The starting design is a 78-residue minibinder that lays two helices, with a neighbouring strand and loop, against a largely helical surface of a DJ-1/PfpI family protein from Pseudomonadota.

Target sequence: MKIQMLVYPGMTLLDLVGPLQTWARWPDGELQFVWKTPGPVPTDAGLSVVATTTFADAWPDPDILFAPGGLDGTFALITDNETIDFLASRGERAAWVTSVCTGAHLLGAAGLLKGYRAATHWYLLDELALFGATPSAERYVIDRNRATGGGVTAGIDFGLALAAEILGEPHARAVQLGMQYSPQPPFQSGTPAEAQPQTVTQVRERFQSNGRDQMLATALTRAAARLSA

Starting binder sequence: SKKYFENTLEKESGDSSSSATAYFKNYRAFLKSLIEATKKFKKEKGDNNTPDEFIDYAKQYAKDLKDKGDPDFLKKEN

This is the structural model for those sequences.
């Protein structure tokens, strides 16, 4: 089982390691952490991951292609033709095309979500439609061979769901028990519908700060324009 | 040939998305209109267009909504 995970500067670490932890002990599993250059790749969490493989050396036909999300790092990357062309190339041949969070927007920019239902982080859900996707507010979506997890921690749920799809439910249940994945959040604030209105406002303002609204609008406009040409 | 001038002109064309978004200052409203403009552009113009053709179409679509008094463009933010 060939598992190919994109890594890039400023990605959200948990978007990567959530699904990774559900797949890491698959029998006969092989992992590639792919970037433009090998070595340390800074994440948004103050830790670096190590890219093990370049785009040039990456498997042409992975069983799973995976893209993590983020904010500033993701939307700087969404107009980077080298990375988007890599995703398009591998997604054409991958058995499963997958993402968590705004990694779905990277897949969308690569043309891999046209005519598919897809999930992403709640903050940018509607904007998946720019890429011909049908946005879904579900925690994860499996639509044919596209499997997309929602925001951040949904990557664990998504990773277990895909494990069940590929290796069977008995395997996925054993992985879940081994991880002791039985979450008990201390409060109910994980979606805009659950959160207090003032909390939603504060979080939206934080996401929009420092010119990010303009940066996101520009990046998404360029990505949509490139895909529509 | 004036390669510098031609390269500068191509660079400015390639950045037309920045001028579109800056023009409409309400970036969330512009993004909402962009979703609909994308659907209409593909329906009306087909394939084999340039990025600048799409951006020009999207600017005009948003301008038409703004000129009609669309409330999303009259708000500062949603």
């Amino acid at each position: 089982m060939k598992i190919q995970m994109l890594v890039y500067p400023g990605m959200t670490l948990l978007d990567l390691v959530g699904p990774l932890q559900t797949w890491a002990r698959w029998p006969d599993g092989e992992l590639q952490f792919v970037w433009k250059t090998p070595g340390p790749v800074p994440t948004d969490a103050g830790l670096s991951v190590v890219a093990t493989t370049t785009f040039a050396d990456a498997w042409p036909d992975p069983d799973i292609l995976f893209a993590p999300g983020g904010l500033d790092g993701t939307f700087a990357l969404i107009t980077d033709n080298e990375t988007i062309d890599f995703l398009a190339s591998r997604g054409e041949r991958a058995a499963w095309v997958t993402s968590v969070c705004t990694g779905a927007h990277l897949l969308g920019a690569a043309g891999l979500l046209k005519g598919y239902r897809a999930a992403t982080h709640w903050y940018l859900l509607d904007e998946l439609a720019l890429f011909g996707a049908t946005p879904s507010a579900e925690r994860y979506v499996i639509d044919r061979n596209r499997a997309t997890g929602g925001g951040v921690t949904a990557g664990i749920d998504f990773g277990l769901a895909l494990a069940a799809e590929i290796l069977g439910e008995p395997h996925a249940r054993a992985v879940q028990l081994g991880m002791q994945y039985s979450p008990q959040p201390p409060f109910q604030s994980g979606t805009p519908a659950e959160a207090q209105p003032q909390t939603v406002t504060q979080v939206r303002e934080r996401f929009q700060s420092n010119g990010r609204d303009q940066m996101l609008a520009t990046a998404l406009t360029r990505a949509a324009a490139r895909l529509s040409a | 040939s004036k390669k510098y001038f031609e390269n500068t002109l191509e660079k400015e064309s390639g950045d037309s998305s920045s001028s579109a978004t800056a023009y409409f200052k309400n970036y969330r409203a512009f993004l909402k209109s962009l979703i609909e403009a994308t659907k209409k552009f593909k329906k009306e113009k087909g394939d084999n267009n340039t990025p600048d053709e799409f951006i020009d179409y999207a600017k005009q679509y948003a301008k038409d909504l703004k000129d009609k008094g669309d409330p999303d463009f009259l708000k500062k933010e949603n």

On the binder's first helix, Leu31, Leu34 and Ile35 cover target Asp126, Leu130, Ala217, Leu220 and Thr221, while Arg28 pairs with target Glu127. On its second helix, Pro51, Phe54 and Ile55 gather around target Ala225. All structures and effects on binding are computed predictions, not measurements. Each mutant is built on, and compared with, the current lead, initially this design.

The Pro51Phe mutant is predicted to bind far worse than the current lead. Pro51, on the second helix, rests against target Ala225 and Ala229, and with phenylalanine there the binder cannot be placed reliably. The close approach to these alanines may leave no room for an aromatic ring.

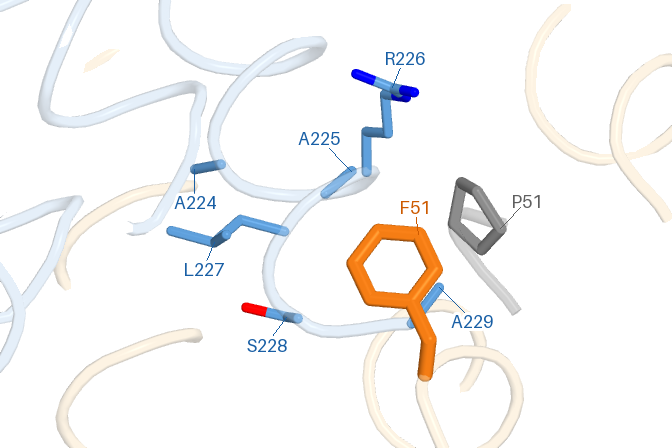
Pro51Phe laid onto the earlier pose near target Ala225 and Ala229, with the old side chain gray, the new one orange and target residues blue. Dashes in these pictures mark polar contacts in a single prediction; the text goes by what most predictions agree on, which may be fewer bonds.

The modelled outcome of Ile35Arg with Phe54Trp is a large loss of binding. Ile35 lies on target Asp126 and Leu130, and Phe54 on target Ala224, Ala225 and Ser228; the mutant has no dependable pose. Either the charge beside Leu130 or the larger ring could be responsible.

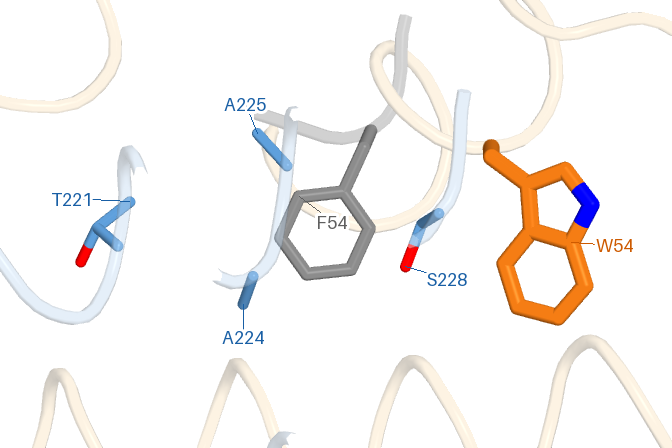
Phe54Trp laid onto the earlier pose, with target Ala224, Ala225 and Ser228.

With Ile35Asn alone, binding is expected to fall sharply. No convincing arrangement of the complex remains. Asparagine is close to isoleucine in size, which suggests that the loss comes from putting a polar amide against target Leu130.

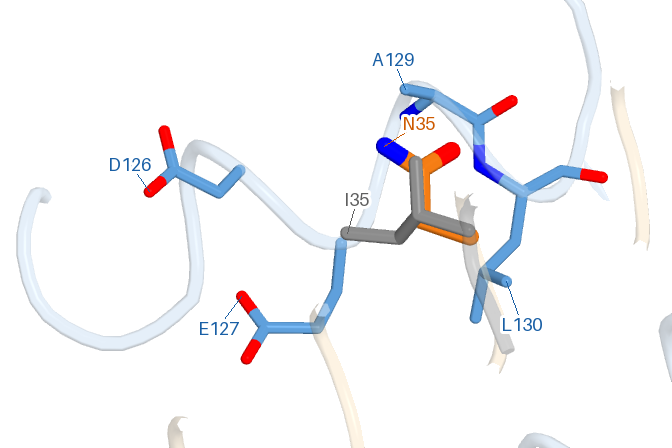
Ile35Asn beside target Asp126, Ala129 and Leu130.

For Ala22Glu, the predicted verdict is an impaired binder. Ala22, on the second strand, only grazes target Gln214, yet the mutant's placement becomes uncertain. So slight a contact does not explain the loss.

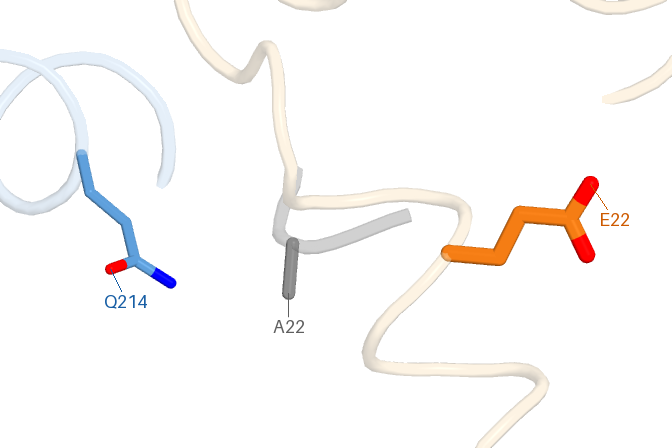
Ala22Glu laid onto the earlier pose, with target Gln214.

The Asn7Phe mutant shows a large computed gain in binding over the current lead. Asn7, on the first strand, has no stable partner, whereas Phe7 lies across target Ala217, Thr218 and Thr221, plausibly burying their methyl groups. The binder shifts, bringing its Phe5 onto target Asp213, Gln214 and Ala217. Binder Ser17 leaves target Thr221 and Arg222, and binder Thr21 leaves target Ala217. Asn7Phe is carried forward.

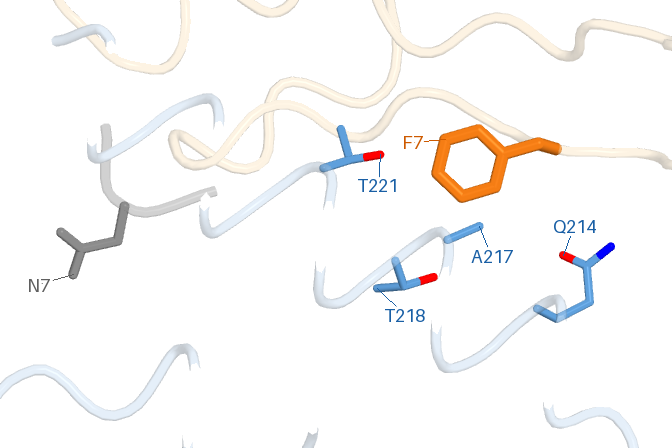
Asn7Phe with target Ala217, Thr218 and Thr221, the old binder laid onto the new pose.

The outcome of Phe7Ile with Phe41His is no real change in predicted binding. Ile7 keeps only target Ala217, His41 brushes the target Ser228 that Phe41 pressed against, and binder Tyr27 gains target Ala217. A smaller hydrophobic residue at position 7 seems tolerable in this pairing, but neither mutation is kept.

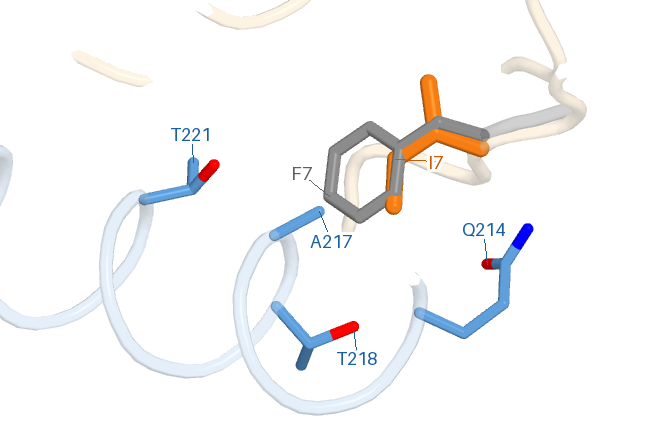
Phe7Ile with target Ala217, Thr218 and Thr221.

With Leu31Tyr and Ile35Phe together, binding is expected to decrease. Both rings retain the target partners these positions have in the current lead: Asp126, Glu127 and Leu130 for position 31, Ala129 and Leu130 for position 35. Tyr31 even adds a hydrogen bond to the target Asp126 backbone. However, binder Asn49 and Pro51 lose target Ala229 and Arg226, respectively, so the added bulk may unseat another part of the interface.

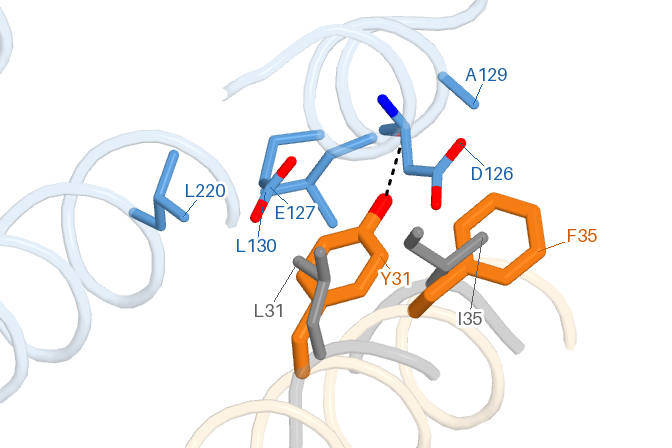
Leu31Tyr and Ile35Phe with target Asp126, Glu127, Ala129 and Leu130.

Phe7Asp yields a binder predicted to be weaker. Aspartate gives up the ring's contacts with target Ala217, Thr218 and Thr221, and the pose shifts, moving binder Phe5 from its former partners to target Met215. A short, charged side chain is probably a poor cover for this methyl-rich patch.

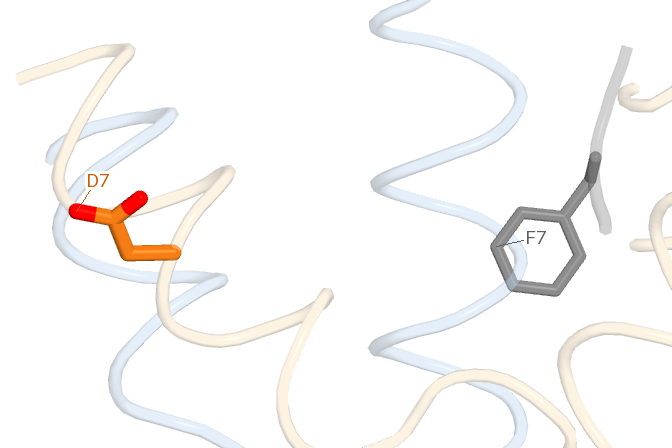
Phe7Asp, the old binder laid onto the new pose, with no target residue close enough to draw.

The mutant combining Arg28Asn and Thr38Trp loses modelled binding relative to the current lead. Arg28 forms salt bridges with target Asp126 and Glu127, despite the nearby positive charge of target Arg204, and Asn28 makes no lasting contact. Trp38 leans on target Leu130, Gly132 and Ala224, whereas threonine hardly reached the surface. The lost charge pairs may outweigh that packing, although the mutations are not separated.

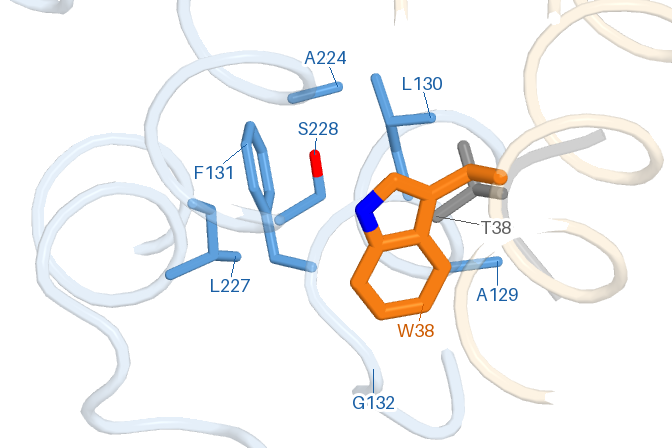
Thr38Trp with target Leu130, Gly132 and Ala224.

The predicted outcome of Leu34Asn is a large loss of binding. Leu34 spans target Leu130 and Thr221, linking the two helical segments of the site, and the mutant has no trustworthy pose. As at position 35, an amide appears unable to replace a nonpolar side chain.

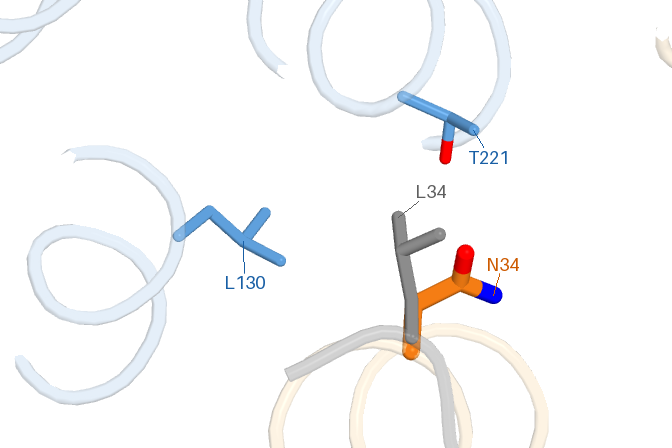
Leu34Asn with target Leu130 and Thr221.

Once Phe7Leu and Phe30Ile are introduced, binding is expected to drop steeply. Both phenylalanines touch target Ala217, and without them the binder's position is unresolved. Since isoleucine was tolerated at position 7 in another pairing, the cause may be the change at position 30 or the removal of both rings at once.

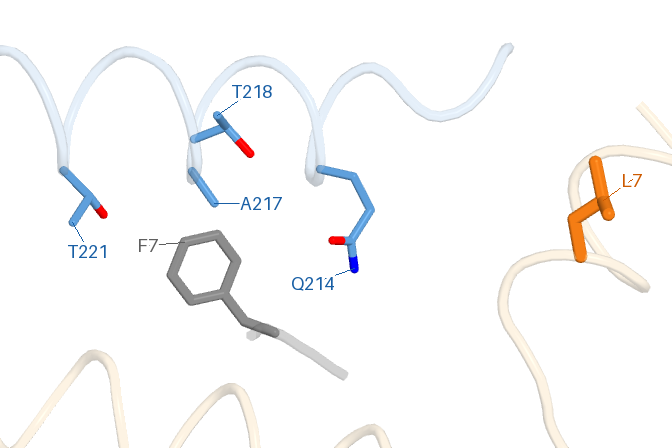
Phe7Leu laid onto the earlier pose, with target Ala217, Thr218 and Thr221.

For Glu6Arg with Thr38Val, the computed verdict is an improved binder. Position 6 keeps its backbone hydrogen bond to target Gln214, and Val38, like threonine, only skims target Leu130, Ala224 and Ser228. Elsewhere, target Arg222 gains packing from binder Leu9 and a salt bridge from binder Glu12, while binder Phe54 loses target Ala224. The mutated residues' own contacts do not explain the gain, and neither can be credited alone. Both are carried forward.

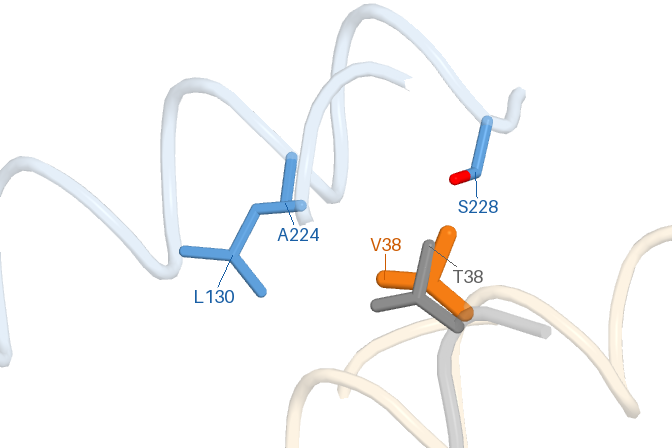
Thr38Val with target Leu130, Ala224 and Ser228.

The mutant carrying Phe5Tyr and Glu10Trp is predicted to bind less well than the current lead. Tyr5 abandons target Asp213, Gln214 and Ala217, and Trp10 trades a backbone hydrogen bond to target Arg222 for glancing contacts. Binder Arg6 also loses its hydrogen bond, and Phe7 loses target Thr218 and Thr221, suggesting that the first strand loosens.

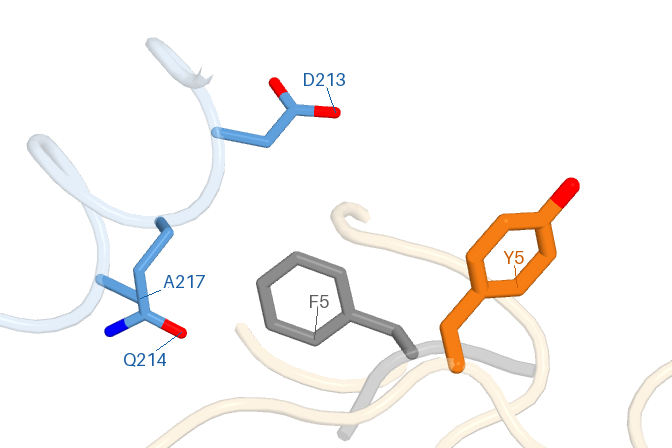
Phe5Tyr with target Asp213, Gln214 and Ala217.

The outcome of Phe5Leu is a loss of modelled binding. Leucine reaches target Asp213 but no longer Gln214 or Ala217, and binder Leu9, Glu10 and Glu12 lose interactions with target Arg222. The broad phenyl ring probably helps seat the strand and the loop after it.

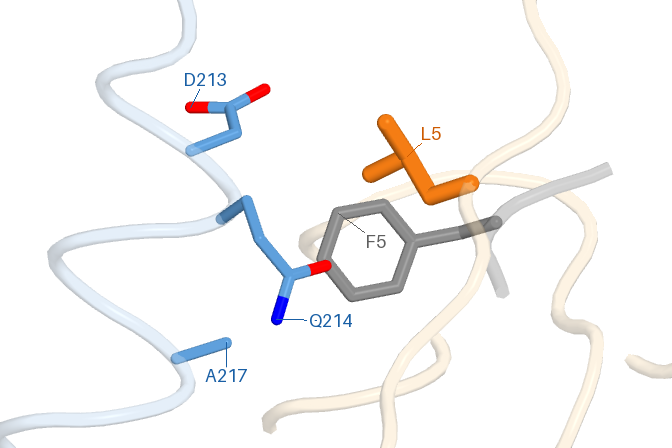
Phe5Leu with target Asp213, Gln214 and Ala217.

With Leu34Ser and Ile55Tyr, binding is expected to decrease greatly. Ser34 loses target Thr221 and scarcely meets Leu130, while Tyr55 keeps isoleucine's contact with target Ala225. Given the Leu34Asn result, position 34 is the likelier cause, though tyrosine may contribute.

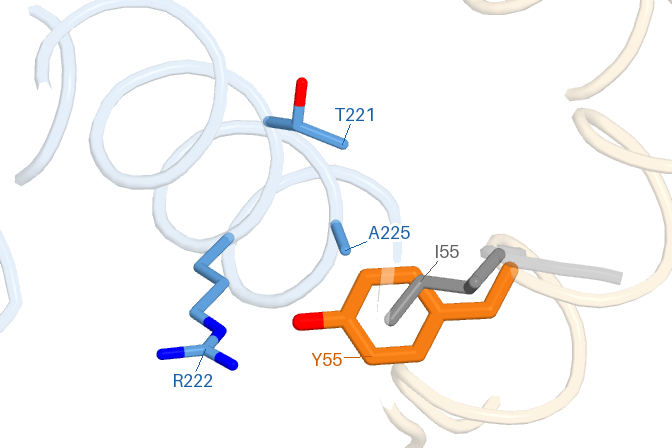
Ile55Tyr with target Thr221, Arg222 and Ala225.

Glu10Tyr with Leu31Tyr gives a binder predicted to be severely impaired. In the current lead, Glu10 makes a backbone hydrogen bond to target Arg222 and Leu31 sits on target Asp126, Glu127 and Leu130; the mutant cannot be positioned with confidence. Both mutants containing Tyr31 fare poorly, but neither isolates it.

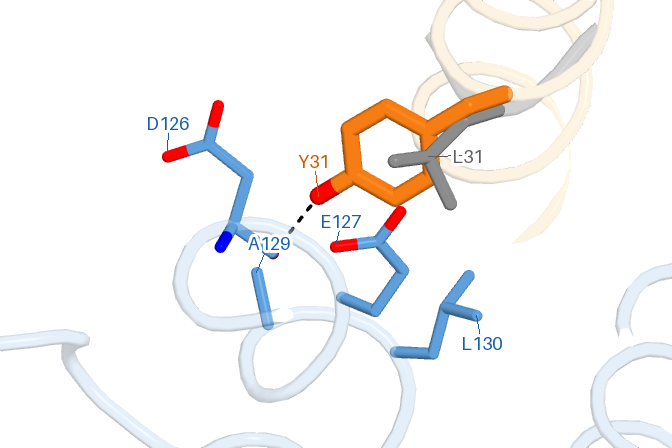
Leu31Tyr with target Asp126, Glu127 and Leu130.

The Leu9Phe mutant gains predicted binding over the current lead. Leu9 touches target Thr221 and Arg222, whereas Phe9 has no persistent target contact. Binder Glu10 loses its hydrogen bond, and Glu12 moves its salt bridge from target Arg222 to Arg226, against which it also packs. The benefit may therefore be indirect, through a repositioned loop. Leu9Phe is carried forward.

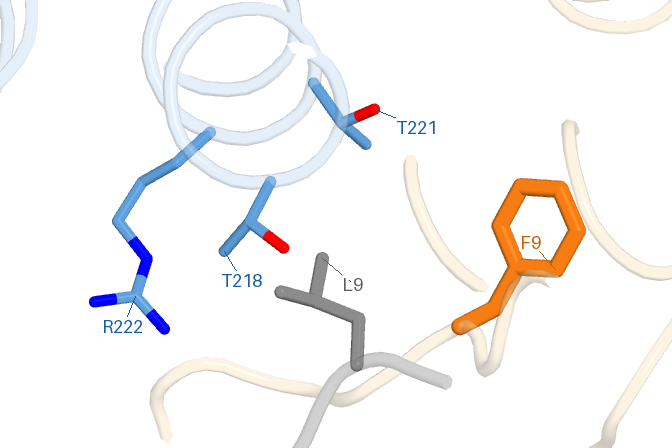
Leu9Phe with target Thr218, Thr221 and Arg222.

The computed outcome of Phe7Asp on this newer lead is a large loss of binding. Aspartate again fails to engage target Ala217, Thr218 and Thr221, the pose shifts, and binder Phe5 and Arg6 both lose target Gln214. This supports the inference that the patch disfavors a carboxylate.

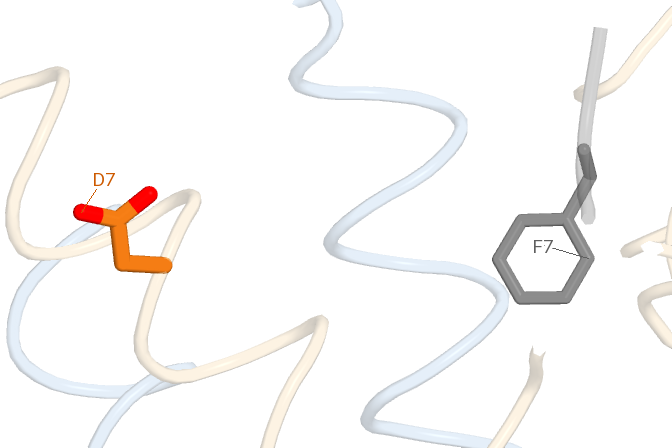
Phe7Asp, the old binder laid onto the new pose, with no target residue near enough to show.

The best design overall carries Glu6Arg, Asn7Phe, Leu9Phe and Thr38Val. It is predicted to bind far better than the starting design, with a confidently modelled interface.

Final binder sequence: SKKYFRFTFEKESGDSSSSATAYFKNYRAFLKSLIEAVKKFKKEKGDNNTPDEFIDYAKQYAKDLKDKGDPDFLKKEN

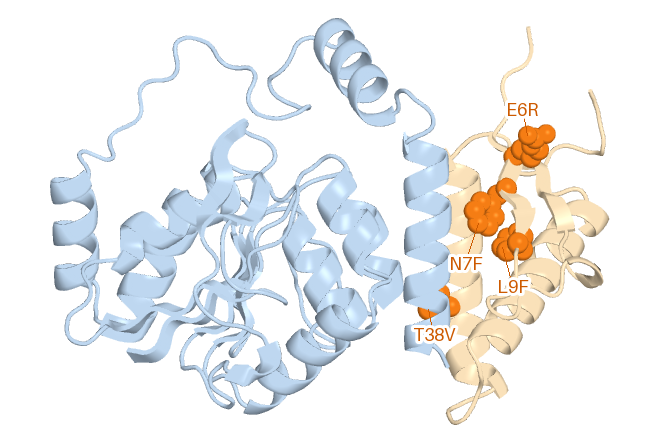
The whole final complex, with the target pale blue, the binder pale orange and side chains that differ from the start as orange spheres.

The predictions favor a binder that covers the target helix from Asp213 to Thr221 with nonpolar side chains. Phenylalanine at binder position 7 gives the clearest gain, and at position 5 it outperforms leucine; binder Phe30 adjoins them on target Ala217. Around target Leu130, the favored residues are the binder's aliphatic Leu31, Leu34 and Ile35. Near target Ala225, the compact binder Pro51 is preferred to phenylalanine, with Phe54 and Ile55 alongside. The best design also pairs binder Arg28 with target Asp126 and binder Glu12 with target Arg226, although neither pair is tested alone. Binder Phe9, and Arg6 together with Val38, are favored without making new contacts of their own.

The predictions argue against aspartate at binder position 7, glutamate at 22, polar residues at 34 and 35, and a bulky ring at 51. Less certainly, they disfavor aromatic replacements at 31 and 35, where even an added hydrogen bond does not bring better modelled binding.